# Substitutions in a minibinder against a bacterial PadR family transcriptional regulator

Target sequence: MTVAASRRTELLRGVLDLCLLAVISESPAYGYEMTKRLGDRGLVRVGEGSIYPLLGRLERDGLVETYRARSSNGGPPRKYYRPSQAGRVALAIGLPEWRATRDAVDAVLASARIEGAS

Starting minibinder: GEEEAREEIEDYAEAQARKERDRLREVVKNNGNFSEEDKEIGLALIKQKLKRWIEDFTEDGMEDWRANQ

In silico complex, binder last:
Amino acid sequence: MTVAASRRTELLRGVLDLCLLAVISESPAYGYEMTKRLGDRGLVRVGEGSIYPLLGRLERDGLVETYRARSSNGGPPRKYYRPSQAGRVALAIGLPEWRATRDAVDAVLASARIEGAS
Amino acid sequence: GEEEAREEIEDYAEAQARKERDRLREVVKNNGNFSEEDKEIGLALIKQKLKRWIEDFTEDGMEDWRANQ
């Protein structure tokens, strides 16, 4: 894996971490349910293979808790995720940080119409 | 040399991190839904996040410096 590809993946993982915390804060979920909830909001290229390494990191960092339960749709017991206390705090801090980053990027991109752009 | 370049890059990163730390500390302090334990957790998370960012920024800067020697 090249350095450039690794850095881009790292940046997407930081945003996805926040997204995963937000999704499971609405209600606990297992991996497939998380991909569905993300996809319903337009993040359709995020599959289970992309989120399980992130969930592992969140669990190691103590930001999520897990338990096993059956889905209402049946099937075998699944590993559900919900935010820990630290996860709820991380989400609450991360939201204004994301908004500040979004606003800064928008401000920079707004200036991109200076020459020749119409 | 390399040691001086790292120190300069790191000093810059630390200065930028202090600005972000102060802003995030206000976010934590002003959150009316945080218990005292939540505030302690939040401050620890901020410190850890910014330490990681300084390390990453410094290594990225050193890669650029070496490429231009």

All structures and changes in binding described here are computational predictions rather than experimental observations.

## The second helix of the binder

In round 1, the Arg52→Asn variant was predicted to bind neither better nor worse than the starting design. Arg52, in the binder's second helix, had formed a salt bridge with target Asp61, whereas the shorter, uncharged asparagine made no lasting contact. The salt bridge apparently contributed little, perhaps because exposed charges are nearly as well satisfied by water. The starting sequence remained the working design.

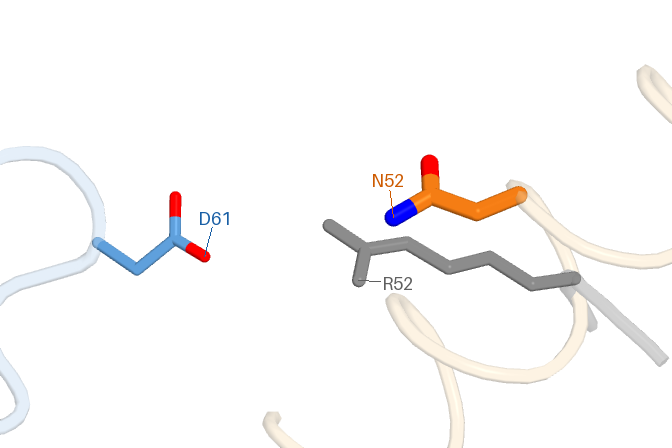
Arg52→Asn beside target Asp61, with the old side chain in gray, the new one in orange and the target in blue. Throughout, dashed lines are the polar contacts of just the one model drawn; the description keeps to bonds found in a majority of the models.

Round 2 introduced Ile41→Arg, and the computed verdict was a severe impairment of binding. Ile41, also in the second helix, had rested against Gln85, Ala86 and Val89 of a target helix. The variant could not be placed reliably on the target, so its contacts were unknown. A long, charged side chain was probably a poor match for this largely nonpolar patch, and isoleucine was retained.

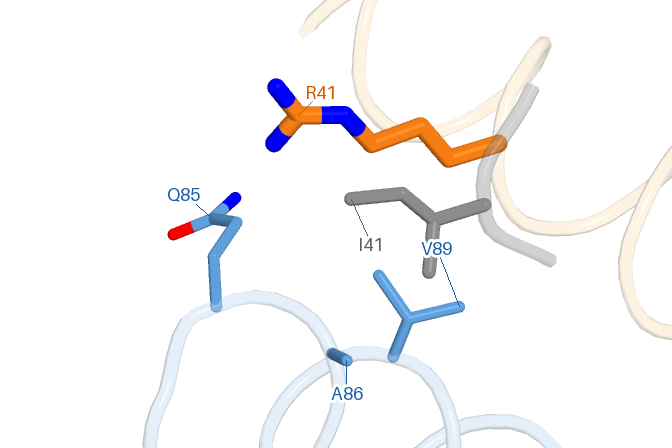
Ile41→Arg with target Gln85, Ala86 and Val89.

With Ile41→Trp in round 3, the modelled association deteriorated sharply. Again no dependable bound arrangement emerged to replace the isoleucine's contacts. Tryptophan is hydrophobic but large and rigid, so the two results together suggested that this site depended on a compact shape and that nonpolar character alone was not enough. The substitution was discarded.

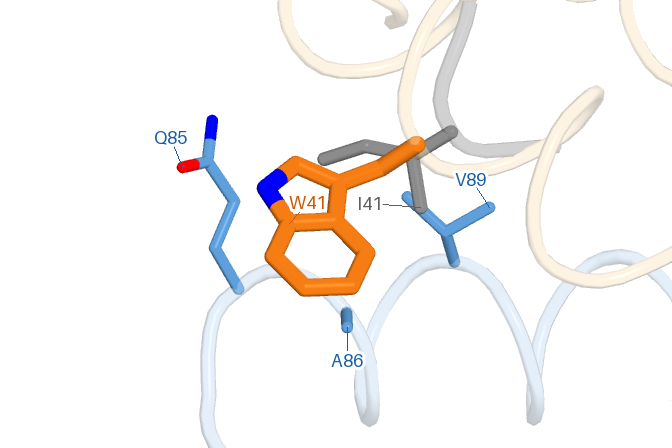
Ile41→Trp with target Gln85, Ala86 and Val89.

## The first helix, the loop and their surroundings

In round 4, the variant combining Arg23→Met and Lys49→Arg looked about equal to the working design in predicted binding. Arg23, in the first helix, had only grazed target Pro96, Glu97 and Ala100, and methionine made no persistent contact. In the second helix, Arg49 preserved the salt bridge that Lys49 had made with target Glu97. Losing a marginal contact while conserving a charge pair was consistent with the neutral result. Neither substitution was kept.

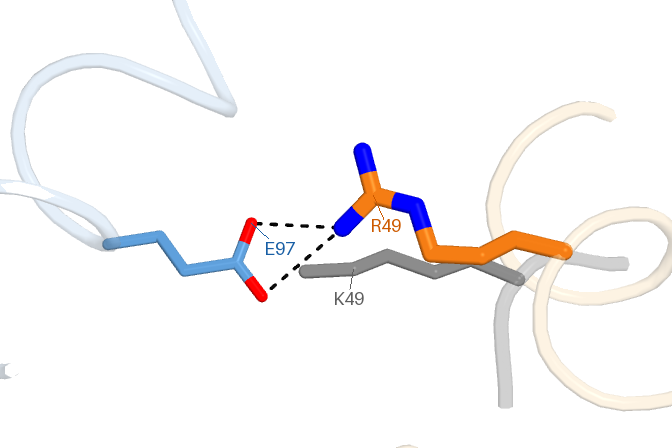
Lys49→Arg beside target Glu97.

When Val27→Ile and Asp64→Glu were introduced together in round 5, the prediction was an improvement in binding. Position 27, in the first helix, lay against target Pro96 with either side chain, while position 64, in the second helix, had no regular contact before or after. Elsewhere in the binder, Leu24 began to pack against target Glu97, and Glu37 lost its packing against target Gln85.

The extra carbon of isoleucine may have filled the space beside the proline ring more completely. Neither substitution was tested alone, however, and glutamate could also have helped, since it favors helices more than aspartate does. Both entered the working design.

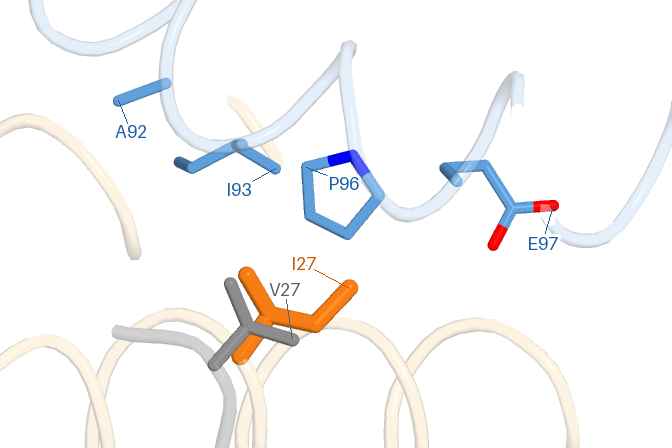
Val27→Ile with target Ala92, Ile93, Pro96 and Glu97.

With Glu7→Ala and Phe34→Met in round 6, the association was predicted to weaken. Position 7, in the first helix, had no stable contact with either side chain. Phe34, in the loop between the helices, had covered target Val89, Ala92 and Ile93, which methionine only brushed. A flexible chain plausibly covered this hydrophobic surface less well than a broad aromatic ring, although the paired substitutions prevented a firm attribution. Both were dropped.

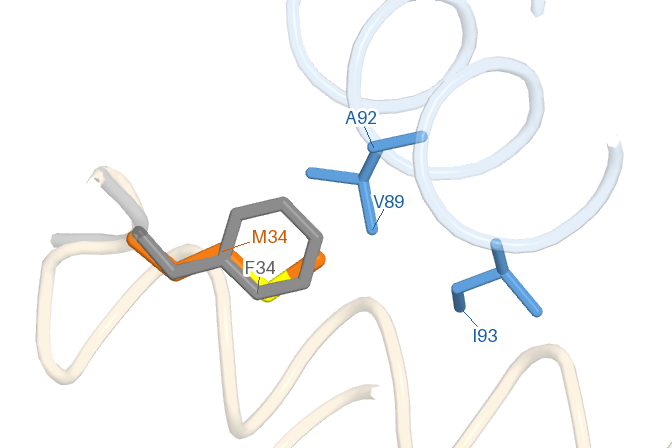
Phe34→Met with target Val89, Ala92 and Ile93, the old binder superimposed on the new pose.

In round 7, the Asn31→Ser variant was modelled as a poorer binder than the working design. Asn31, in the same loop, had made glancing contact with target Ala92, and serine did not maintain it. So faint a contact did not readily explain the loss. Asparagine often stabilizes turns and may have helped to shape the loop carrying Phe34. It was retained.

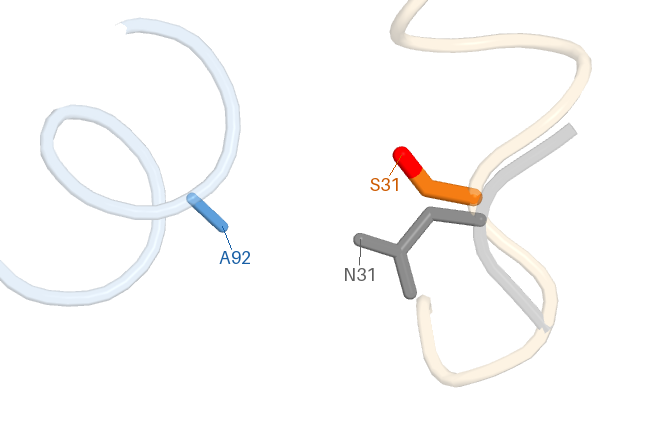
Asn31→Ser near target Ala92.

## Opposite target residues 85 to 90

Round 8 introduced Leu45→Ala, for which the predicted result was a large loss of binding. Leu45, one helical turn from Ile41, had packed against target Val89 and Ala90. The alanine variant gave no trustworthy model of the complex. Shortening leucine to a methyl group presumably left a gap in the hydrophobic center of the interface, which the small target alanine could not fill. Leucine stayed.

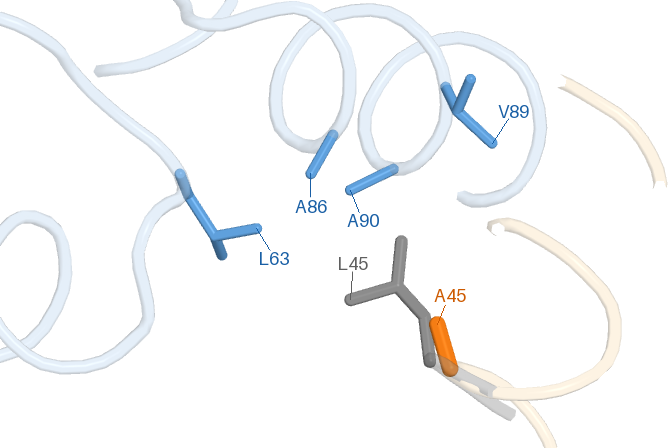
Leu45→Ala with target Leu63, Ala86, Val89 and Ala90.

With Asp38→His in round 9, the computed association worsened greatly. Asp38, early in the second helix, had hydrogen-bonded to target Gln85 and leaned against target Val89. The position of the variant on the target was too uncertain for contacts to be assigned. A small carboxylate is well suited to accept a hydrogen bond from a glutamine amide, and the bulkier, mostly neutral imidazole may have disturbed both that bond and the adjacent packing. Aspartate was kept.

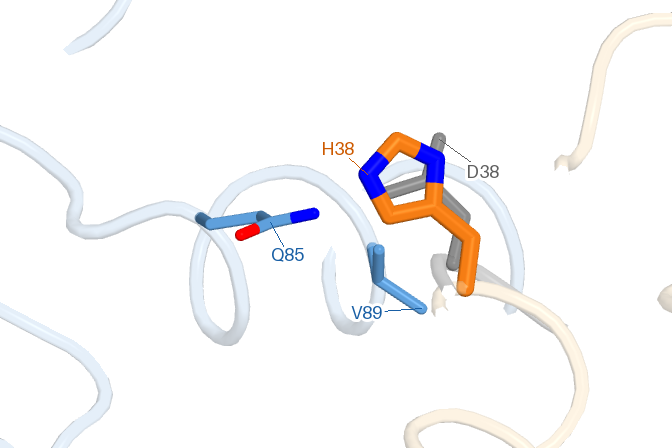
Asp38→His with target Gln85 and Val89, the variant superimposed on the earlier design's pose.

## Around target Glu97 and Asp61

In round 10, the Glu20→Phe variant appeared no stronger and no weaker than the working design in the prediction. Glu20, in the first helix, had held a negative charge close to target Glu97. Phenylalanine removed that pairing but found no consistent contact of its own, and binder Asp56 now lay near another like charge, target Glu10. Removing the repulsion at position 20 was evidently not sufficient, and the substitution was set aside.

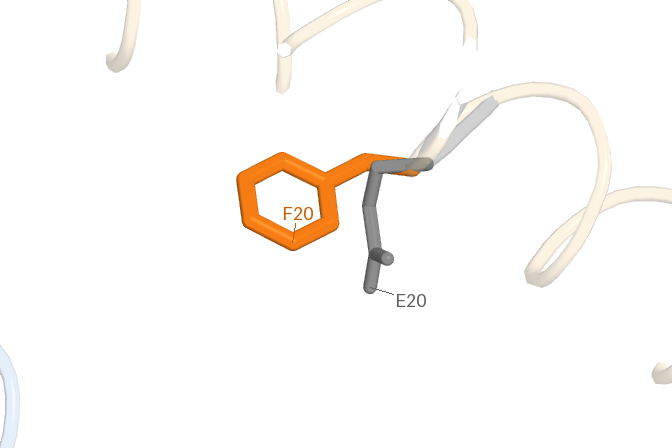
Glu20→Phe, with the old binder superimposed on the new pose and no target residue close enough to be drawn.

When Gln48→Arg was introduced in round 11, the model's verdict was improved binding. Gln48, in the second helix, had not engaged the target in any sustained way. Arginine packed against target Asp61 and formed a hydrogen bond to its backbone. Its greater length probably let it cross a gap that glutamine could not, and a backbone acceptor offers a more fixed anchor than a mobile side chain does. Arg48 was added to the working design.

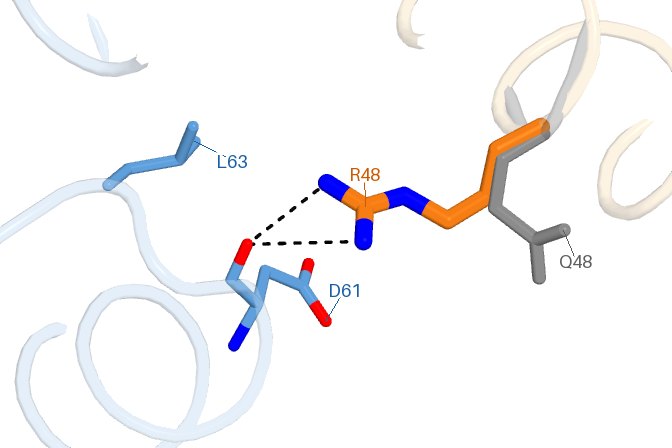
Gln48→Arg with target Asp61 and Leu63.

With Glu20→Arg in round 12, the predicted association strengthened. The like-charge approach to target Glu97 became a salt bridge, alongside the one from binder Lys49. Since phenylalanine had removed the same negative charge without benefit, the gain probably depended on the new attraction. Arg20 was carried forward.

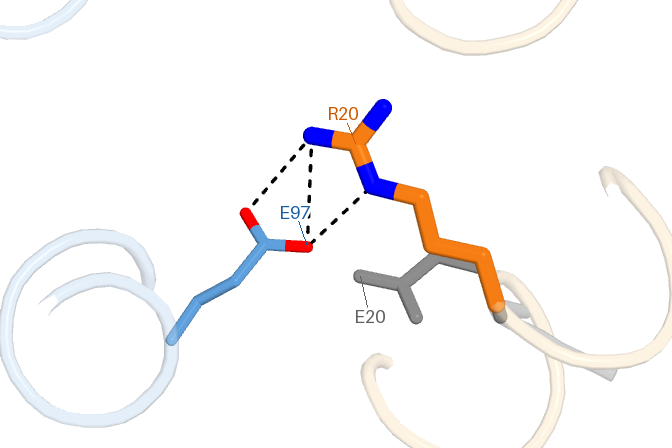
Glu20→Arg beside target Glu97.

## The flanks of the interface

In round 13, the Glu37→Gln variant was computed to bind about as well as the working design. Position 37, near the start of the second helix, only skimmed target Gln85 with either side chain. Charge seemed to matter little at this peripheral site, in contrast to the sensitivity of neighboring Asp38 to replacement. Glutamate remained.

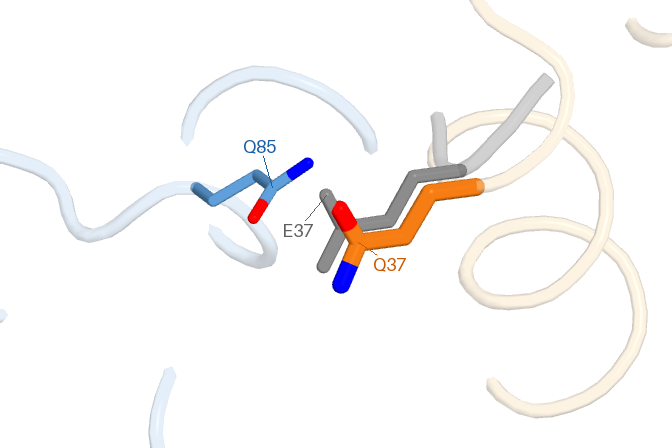
Glu37→Gln near target Gln85.

Round 14 introduced Arg20→Lys together with Val28→Ala, and binding was predicted to be heavily impaired. Lysine, despite its positive charge, did not hold the salt bridge that Arg20 had made with target Glu97. Ala28, later in the first helix, still met target Ile93, although with less nonpolar surface than valine offered. Binder Arg52 also came close to the like charge of target Arg57.

Lysine's shorter reach and alanine's smaller size could each have contributed, and their effects could not be separated. Both substitutions were rejected.

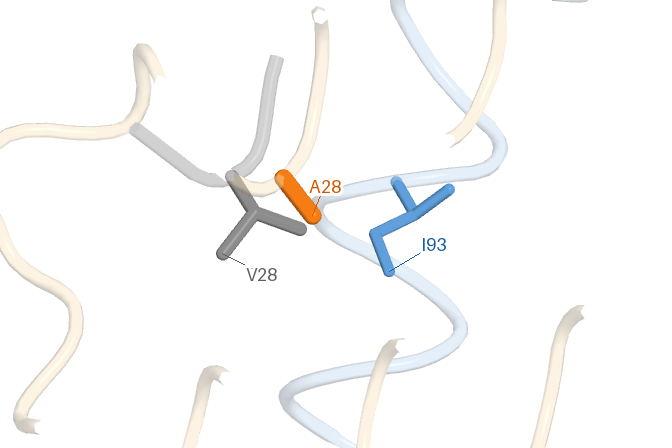
Val28→Ala beside target Ile93.

With Leu43→Arg in round 15, the modelled association held. Neither side chain at this second-helix position made lasting contact with the target. Arginine had been very costly only two residues away, at position 41, which illustrated how strongly tolerance can depend on the face of a helix. The substitution was not adopted.

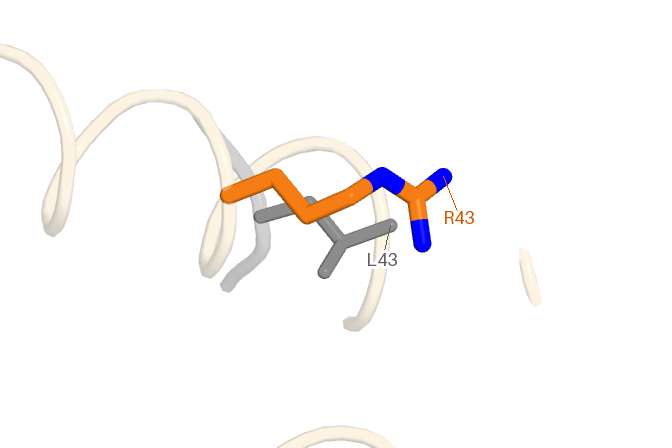
Leu43→Arg, with no target residue close enough to be drawn.

In round 16, the Asp56→Val variant looked comparable to the working design in predicted binding. Asp56, farther along the second helix, had lain near the like charge of target Glu10. Valine removed that pairing without forming a stable contact, which suggested that the repulsion was weak or screened by solvent. Aspartate was left in place.

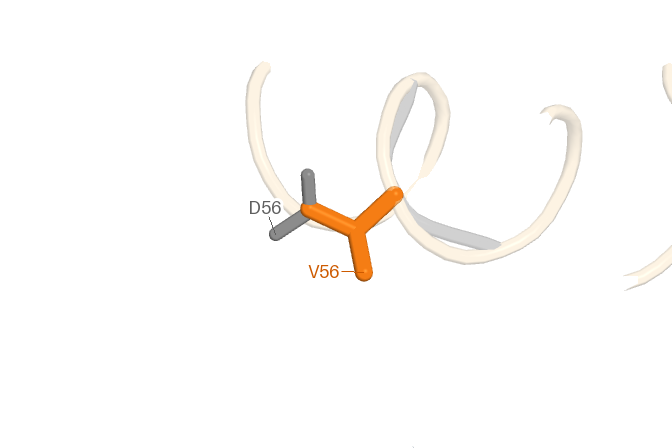
Asp56→Val, with the old binder superimposed on the new pose and no target residue close enough to be drawn.

When Asp56→Tyr was introduced in round 17, the computed verdict was essentially no change in binding. Tyrosine likewise removed the negative charge, but its longer side chain made only fleeting contact with target Glu10. As with phenylalanine at position 20, relieving a like-charge pair without adding a firm interaction brought no evident benefit. The working design was unchanged.

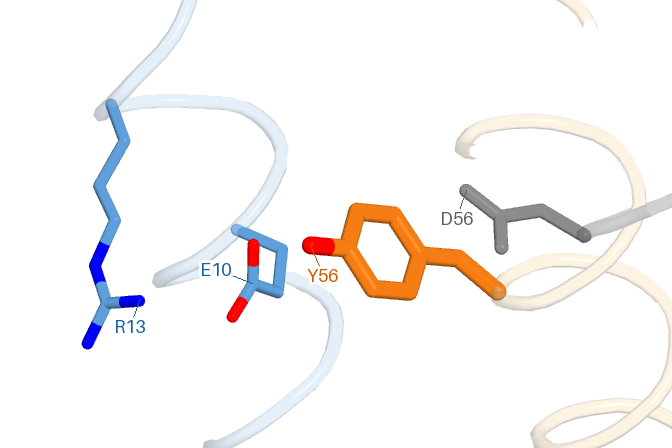
Asp56→Tyr with target Glu10 and Arg13.

## The resulting design

The best design overall was the one reached in round 12, carrying Glu20→Arg, Val27→Ile, Gln48→Arg and Asp64→Glu. It was predicted to bind far better than the starting minibinder, and its interface was modelled with confidence.

Final sequence: GEEEAREEIEDYAEAQARKRRDRLREIVKNNGNFSEEDKEIGLALIKRKLKRWIEDFTEDGMEEWRANQ

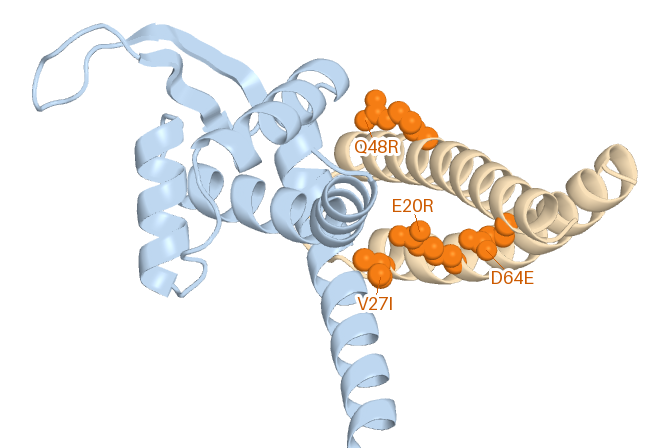
The whole final complex, with the target in pale blue, the binder in pale orange and the side chains that differ from the start as orange spheres.

## What the predictions favored against this target

The predictions favored close nonpolar packing along the target helix from Gln85 to Glu97. Binder Ile41 and Leu45 supplied medium-sized aliphatic side chains against target Ala86, Val89 and Ala90, with Asp38 hydrogen-bonding to target Gln85 at the edge. Farther along, the aromatic Phe34 covered target Val89, Ala92 and Ile93, while Leu24, Ile27 and Val28 together met target Ile93, Pro96 and Glu97. The preferences at positions 27, 28 and 34 rested on paired substitutions and were less certain.

Around this core, the predictions favored long, basic side chains that reached a definite partner: Arg20 for target Glu97 and Arg48 for the backbone of target Asp61. Either lysine or arginine at position 49 maintained a salt bridge to target Glu97, whereas the one from Arg52 appeared dispensable.

The substitutions to avoid, by these predictions, were a charged or bulky residue at 41, truncation at 45, histidine at 38 and serine at 31. Methionine at 34, lysine at 20 and alanine at 28 were suspect, each having appeared in a pair computed to weaken binding. Little was gained by varying the peripheral positions 37, 43 and 56, or by removing a like charge without creating a firm contact in its place.